Student: The target is prefoldin subunit 4 from Psoroptidia: MASIISSQSDPNKKIQIDVSNEDQQNINRFAKLNCKQEELSDKIKSIKRQMDNLEEAENELILADDFDEETSPNTNFRFMIGPTFIAVNKKEMETFIEIEKNKLKKKLDELDETLMPIKDEMSKIKSILYAKFGSNINLDSEEV

The starting minibinder is: SLPDRDGEWRTDVFLLTDEETGEVFLLVVRYRGDEIEPGPALTDDPELQEEAMRDARAWLAAQ

All structures and effects here are computed predictions, with no binding measured.

In the first design, does p.Asp12Thr gain or lose affinity?

Tutor: Binder Asp12, in the first strand, hydrogen-bonds to target Asn76 and forms a salt bridge with target Arg78. The variant is predicted to lose a great deal of affinity, and it has no reliable placement on the target. Threonine is shorter and uncharged, so it probably cannot replace those interactions.

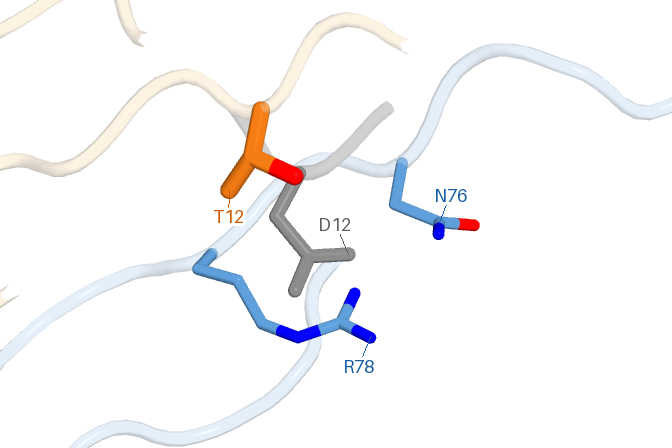
Binder p.Asp12Thr beside target Asn76 and Arg78, with the old side chain gray, the new one orange and target residues blue. Here and below, any dashes link polar atoms that lie close in one sampled model; the text goes by what most predictions agree on, which may be fewer bonds.

Student: Evaluate the effect of p.Glu19Arg on affinity.

Tutor: Binder Glu19 sits in a loop and only grazes target Met80. Predicted affinity decreases, and the binding arrangement becomes uncertain. The mutation reverses a charge, but so faint a contact does not explain the drop.

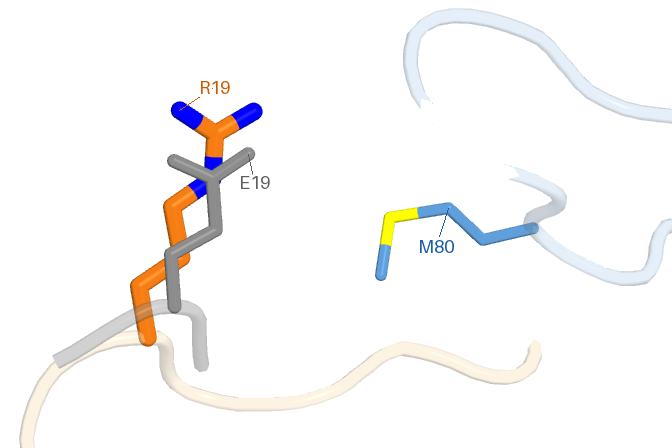
Binder p.Glu19Arg near target Met80.

Student: In which direction does p.Val28Lys push binding?

Tutor: Binder Val28, in the second strand, rests against target Phe67. Predicted binding stays about where it is. Lysine keeps that contact and adds a salt bridge to target Asp66, while binder Leu42 loses touch with target Glu60. An exposed ion pair may barely repay the water it displaces. The starting sequence remains the working design.

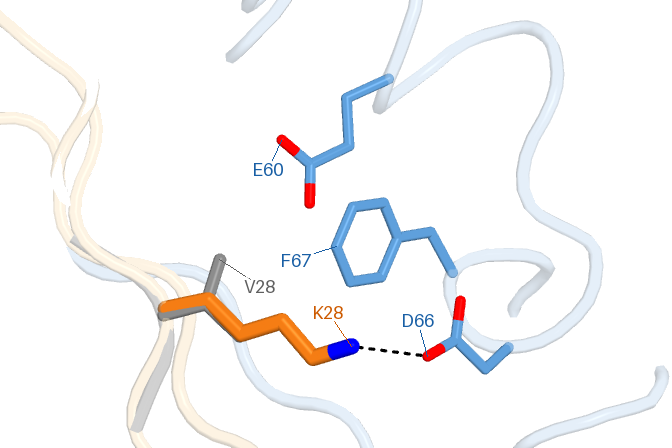
Binder p.Val28Lys with target Glu60, Asp66 and Phe67.

Student: How does p.Thr17Met change binding?

Tutor: Binder Thr17, in the first strand, just brushes target Met80. The mutation erodes predicted binding and leaves no dependable model of the complex. The contacts say little about why, though threonine's branched side chain may support the strand better than methionine does.

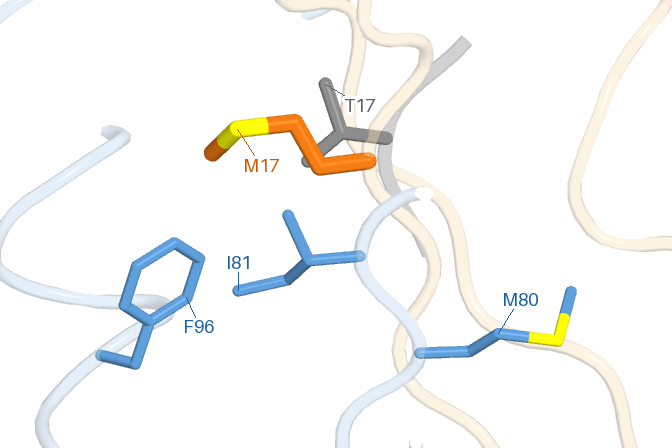
Binder p.Thr17Met with target Met80, Ile81 and Phe96.

Student: Does binding get worse or better with p.Leu26Arg?

Tutor: Binder Leu26, in the second strand, nestles against Ala57, Leu61 and Ile97 on the target's helices. Binding is predicted to be much worse, with no convincing fit. A long, charged side chain is probably costly to bury in this hydrophobic patch.

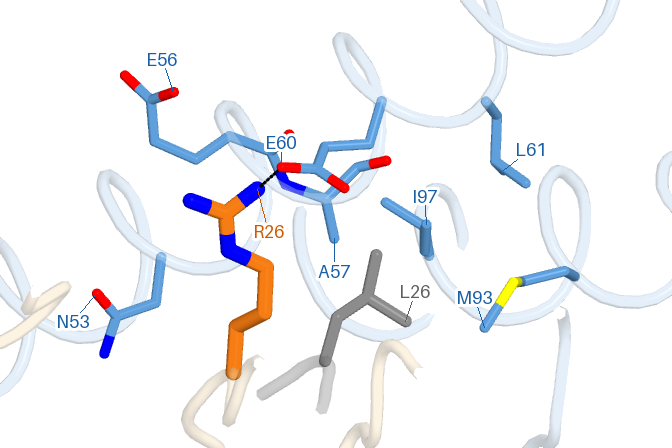
Binder p.Leu26Arg among target residues including Ala57, Glu60, Leu61 and Ile97.

Student: Does p.Phe14Val gain or lose affinity?

Tutor: Binder Phe14, in the first strand, lies against target Arg78 and Phe85. The variant loses much of its predicted affinity, and its position on the target is unresolved. Valine suits a strand, but likely lacks the reach and flat surface to cover an arginine and an aromatic ring.

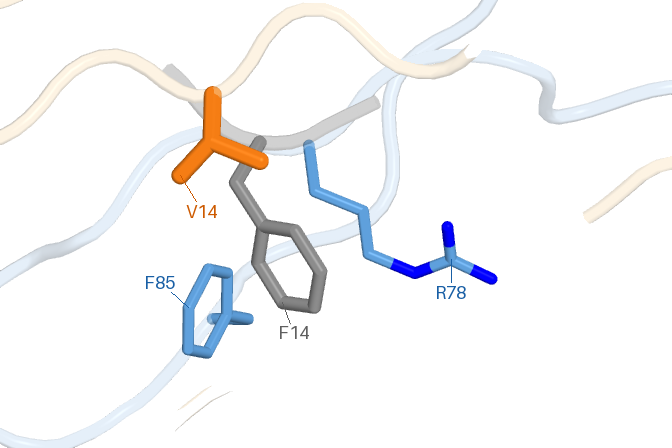
Binder p.Phe14Val beside target Arg78 and Phe85.

Student: What effect does p.Val13Tyr have?

Tutor: Binder Val13 touches target Phe67 and Phe77, and its backbone hydrogen-bonds to target Asn76 and Arg78. Predicted affinity decreases sharply, and no trustworthy complex emerges. Tyrosine may be too bulky to fit here while the two backbones stay paired.

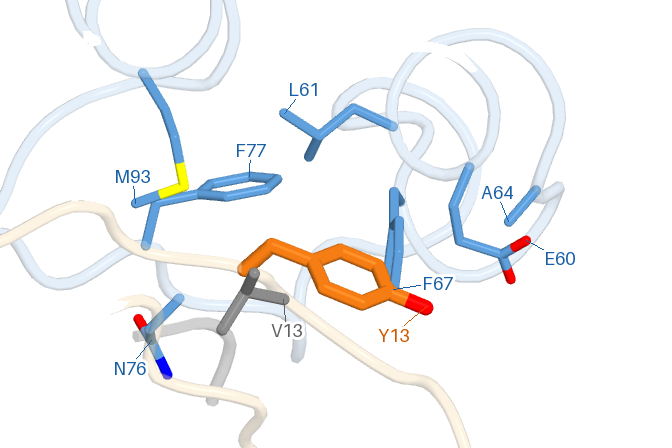
Binder p.Val13Tyr, laid onto the earlier design's pose, with target residues including Phe67, Asn76, Phe77 and Met93.

Student: Which way does p.Glu23Arg push binding?

Tutor: Binder Glu23, in the second strand, leans on target Gln50. The prediction moves downward, with the binder's placement in doubt. Target Arg49 is nearby, so exchanging a negative charge for a positive one may introduce repulsion.

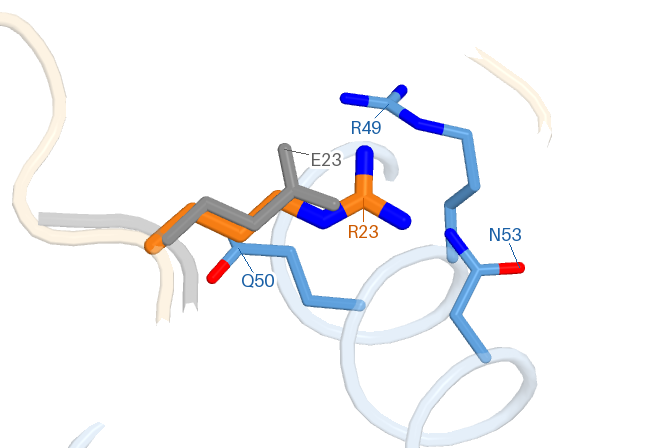
Binder p.Glu23Arg, superimposed on the earlier design's pose, with target Arg49, Gln50 and Asn53.

Student: How does p.Leu42Ser change binding?

Tutor: Binder Leu42, in a loop, contacts Ala57 and Glu60 on a target helix. The mutation greatly boosts predicted binding. Serine still touches Ala57, and its backbone now hydrogen-bonds to target Asn53. The smaller side chain plausibly lets the loop settle closer to the helix. This becomes the working design.

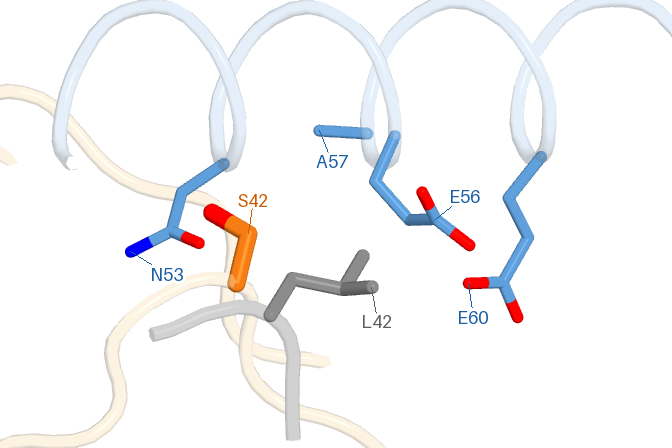
Binder p.Leu42Ser with target Asn53, Glu56, Ala57 and Glu60.

Student: Is binding worse or better with p.Asp12Gln?

Tutor: In the working design, binder Asp12 hydrogen-bonds to target Asn76 and both touches and ion-pairs with target Arg78. Much worse, the prediction says, with no credible arrangement of the chains. Glutamine can form hydrogen bonds but, like threonine, is neutral. Together they suggest that aspartate's charge, its geometry or both matter here.

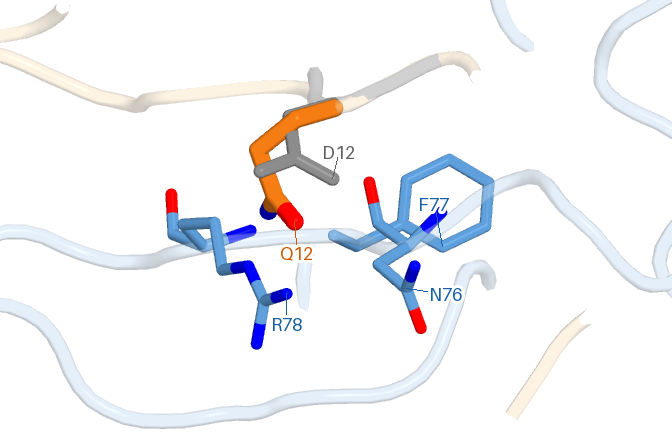
Binder p.Asp12Gln, laid onto the earlier design's pose, with target Asn76, Phe77 and Arg78.

Student: With Ser42 in the binder, does p.Glu19Arg gain or lose affinity?

Tutor: Binder Glu19 now has no persistent contact with the target. Neither; predicted affinity is roughly conserved. Arginine finds no steady partner either. The earlier drop evidently depends on the rest of the design, perhaps because the starting complex is easier to unsettle. The working design keeps glutamate.

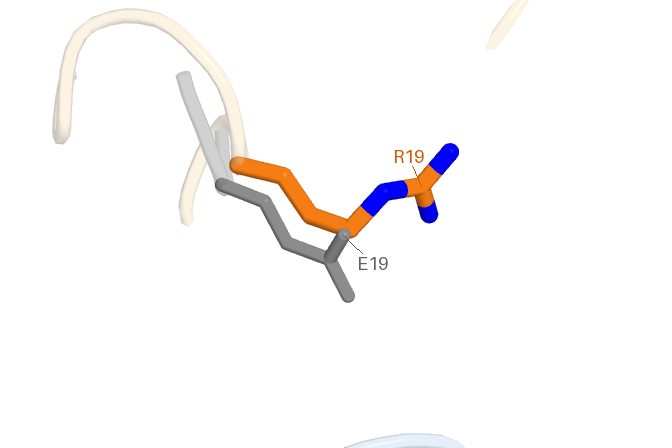
Binder p.Glu19Arg, with no target residue close enough to draw.

Student: Evaluate the effect of p.Pro40Phe.

Tutor: Binder Pro40, in the third strand, scarcely reaches target Glu60. Predicted affinity increases. Phenylalanine spreads over target Glu56, Ala57 and Glu60, and binder Leu26 gains contact with Glu60 too. The ring probably covers helix surface that proline leaves open, since even glutamates offer nonpolar carbons to pack against. Phe40 joins Ser42 in the working design.

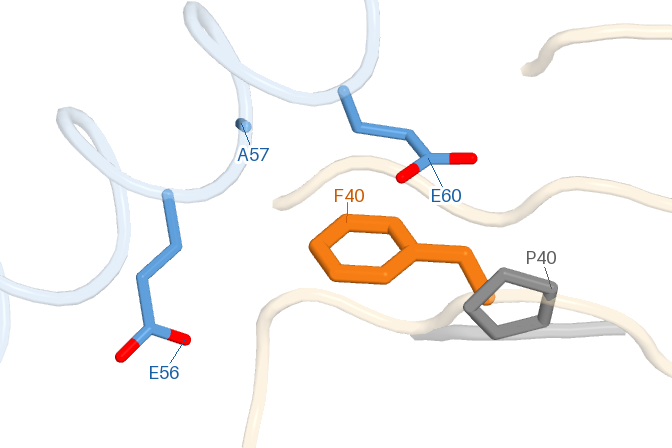
Binder p.Pro40Phe with target Glu56, Ala57 and Glu60.

Student: In which direction does p.Leu16Tyr push binding?

Tutor: Binder Leu16, in the first strand, sits against target Met80 and Phe85. Predicted binding essentially stays put. Tyrosine touches the same two residues, so there seems to be room for its ring but no reward. The mutation is not kept.

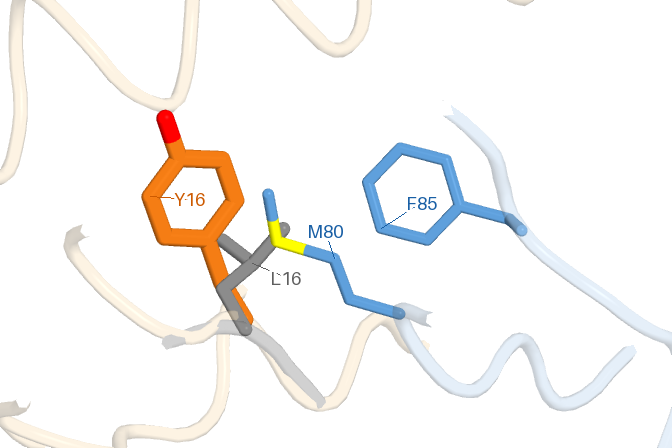
Binder p.Leu16Tyr beside target Met80 and Phe85.

Student: How does p.Val13Ile change binding?

Tutor: Binder Val13 currently touches target Phe77 and keeps its backbone bonds to target Asn76 and Arg78. The mutation leaves predicted binding much as it is. Isoleucine preserves all of this and also reaches target Phe67 and Met93. The site apparently accepts one extra carbon, though not tyrosine's ring. Valine stays.

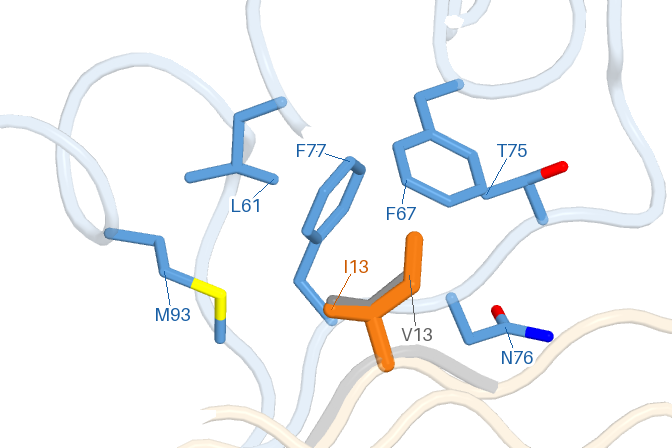
Binder p.Val13Ile among target residues including Phe67, Asn76, Phe77 and Met93.

Student: Does binding get worse or better with p.Ser42Asp?

Tutor: Binder Ser42 touches target Ala57 and bonds through its backbone to target Asn53. Far worse, according to the prediction. Aspartate contacts both residues and hydrogen-bonds to the backbone of Ala57, but its charge lies close to that of target Glu56. Binder Phe40 loses target Glu56 and Ala57, and binder Leu26 loses target Glu60. Repulsion likely disturbs the packing along this helix.

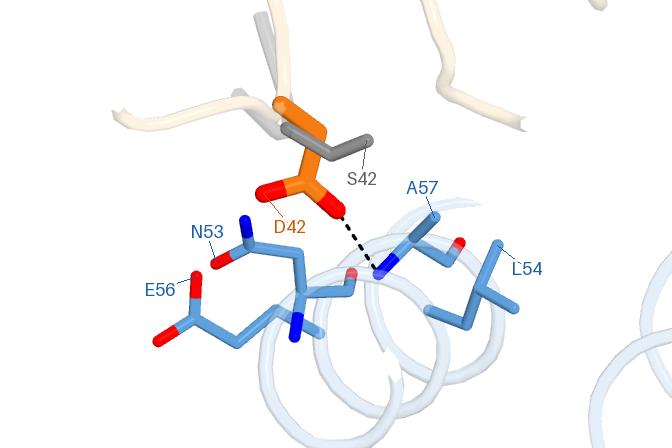
Binder p.Ser42Asp with target Asn53, Leu54, Glu56 and Ala57.

Student: Does p.Leu16Val gain or lose affinity?

Tutor: Binder Leu16 still contacts target Met80 and Phe85. The variant gains predicted affinity. Valine touches only Met80, but its neighbors engage more: binder Thr17 forms a backbone hydrogen bond with Met80, binder Phe14 reaches Met80, and binder Leu15 reaches target Phe96. Binder Phe40 does give up target Ala57. Compact, strand-favoring valine probably lets the backbones pair further along. It enters the working design.

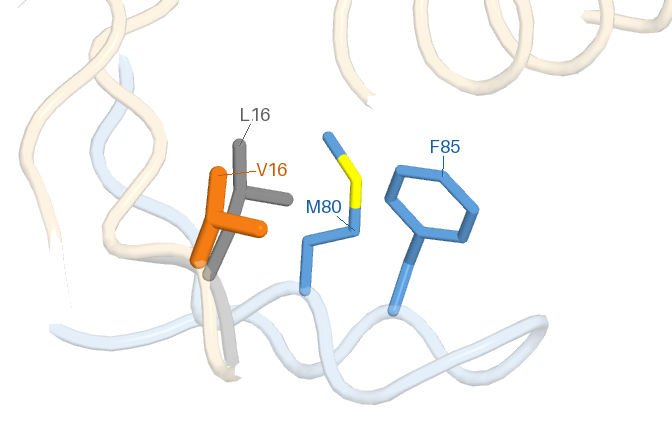
Binder p.Leu16Val beside target Met80 and Phe85.

Student: What is the effect of p.Val16Pro?

Tutor: Binder Val16 rests on target Met80. Predicted affinity decreases steeply. Proline touches target Phe85 instead, binder Leu15 loses its backbone bond to Met80, and binder Val13 and Phe14 lose target Met93 and Met80, respectively. With a constrained backbone and no amide hydrogen, proline likely distorts a strand that leucine, tyrosine and valine can all maintain.

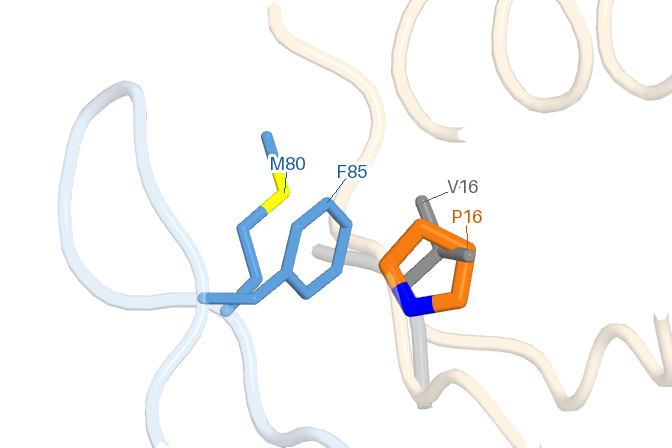
Binder p.Val16Pro with target Met80 and Phe85.

Student: Which way does p.Thr11Tyr push binding?

Tutor: Binder Thr11, in the first strand, touches target Thr75 and makes backbone hydrogen bonds with target Asn74 and Asn76. Strongly downward, in the prediction. Tyrosine keeps these, adds contacts with target Asp66 and Phe67, and hydrogen-bonds to Asp66. Further along, however, binder Phe14 loses target Met80, and binder Thr17 loses both its backbone bond to Met80 and its contact with target Ile81. Accommodating the ring at one end may pry the other end loose.

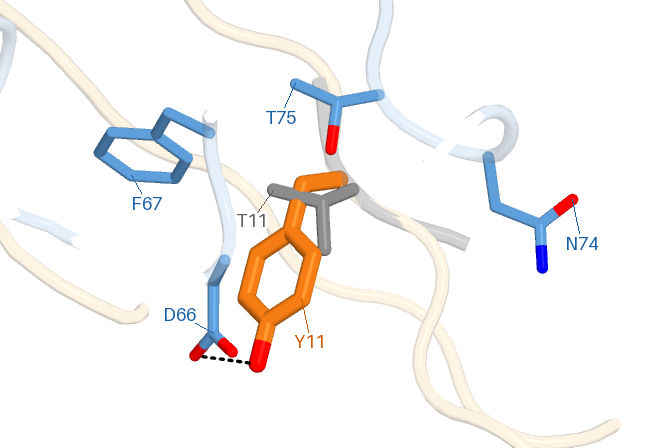
Binder p.Thr11Tyr with target Asp66, Phe67, Asn74 and Thr75.

Student: Which design is best overall?

Tutor: The one carrying p.Leu16Val, p.Pro40Phe and p.Leu42Ser. It is predicted to bind far better than the start, with a confidently modelled interface. Its sequence is: SLPDRDGEWRTDVFLVTDEETGEVFLLVVRYRGDEIEPGFASTDDPELQEEAMRDARAWLAAQ

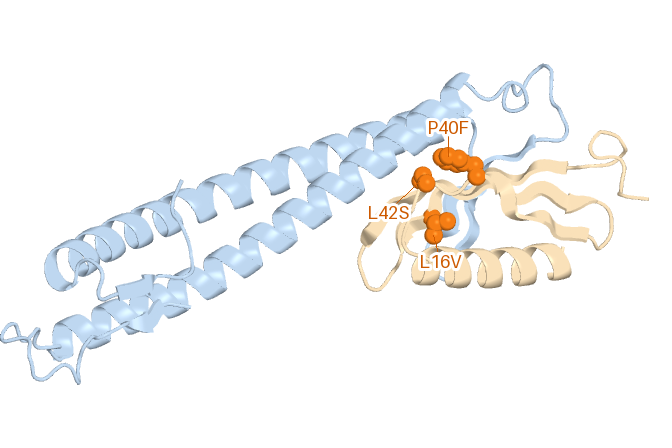
The whole final complex, with the target pale blue, the binder pale orange and the side chains that differ from the start as orange spheres.

Student: What does this target want from a binder?

Tutor: The predictions favor a strand, binder residues 11 to 17, that pairs its backbone with the target from Asn74 to Met80. Along it they favor threonine over a large ring at 11, aspartate at 12, valine or isoleucine at 13, an aromatic ring at 14 and compact valine at 16. Binder Leu15 contacts target Phe79, Met93, Phe96 and Ile97, although no mutation tests it.

Against the target's helices, they favor hydrophobic leucine at binder position 26, phenylalanine at 40 and a small, neutral serine at 42. Glutamate at 23 is preferred to arginine and forms a salt bridge with target Arg49 in the final model.

They disfavor proline within the pairing strand, tyrosine at 11 or 13, arginine at 26 and a negative charge at 42 beside target Glu56. Extra contacts at one position are no guarantee of better predicted binding, especially when they cost the backbone pairing or the packing elsewhere.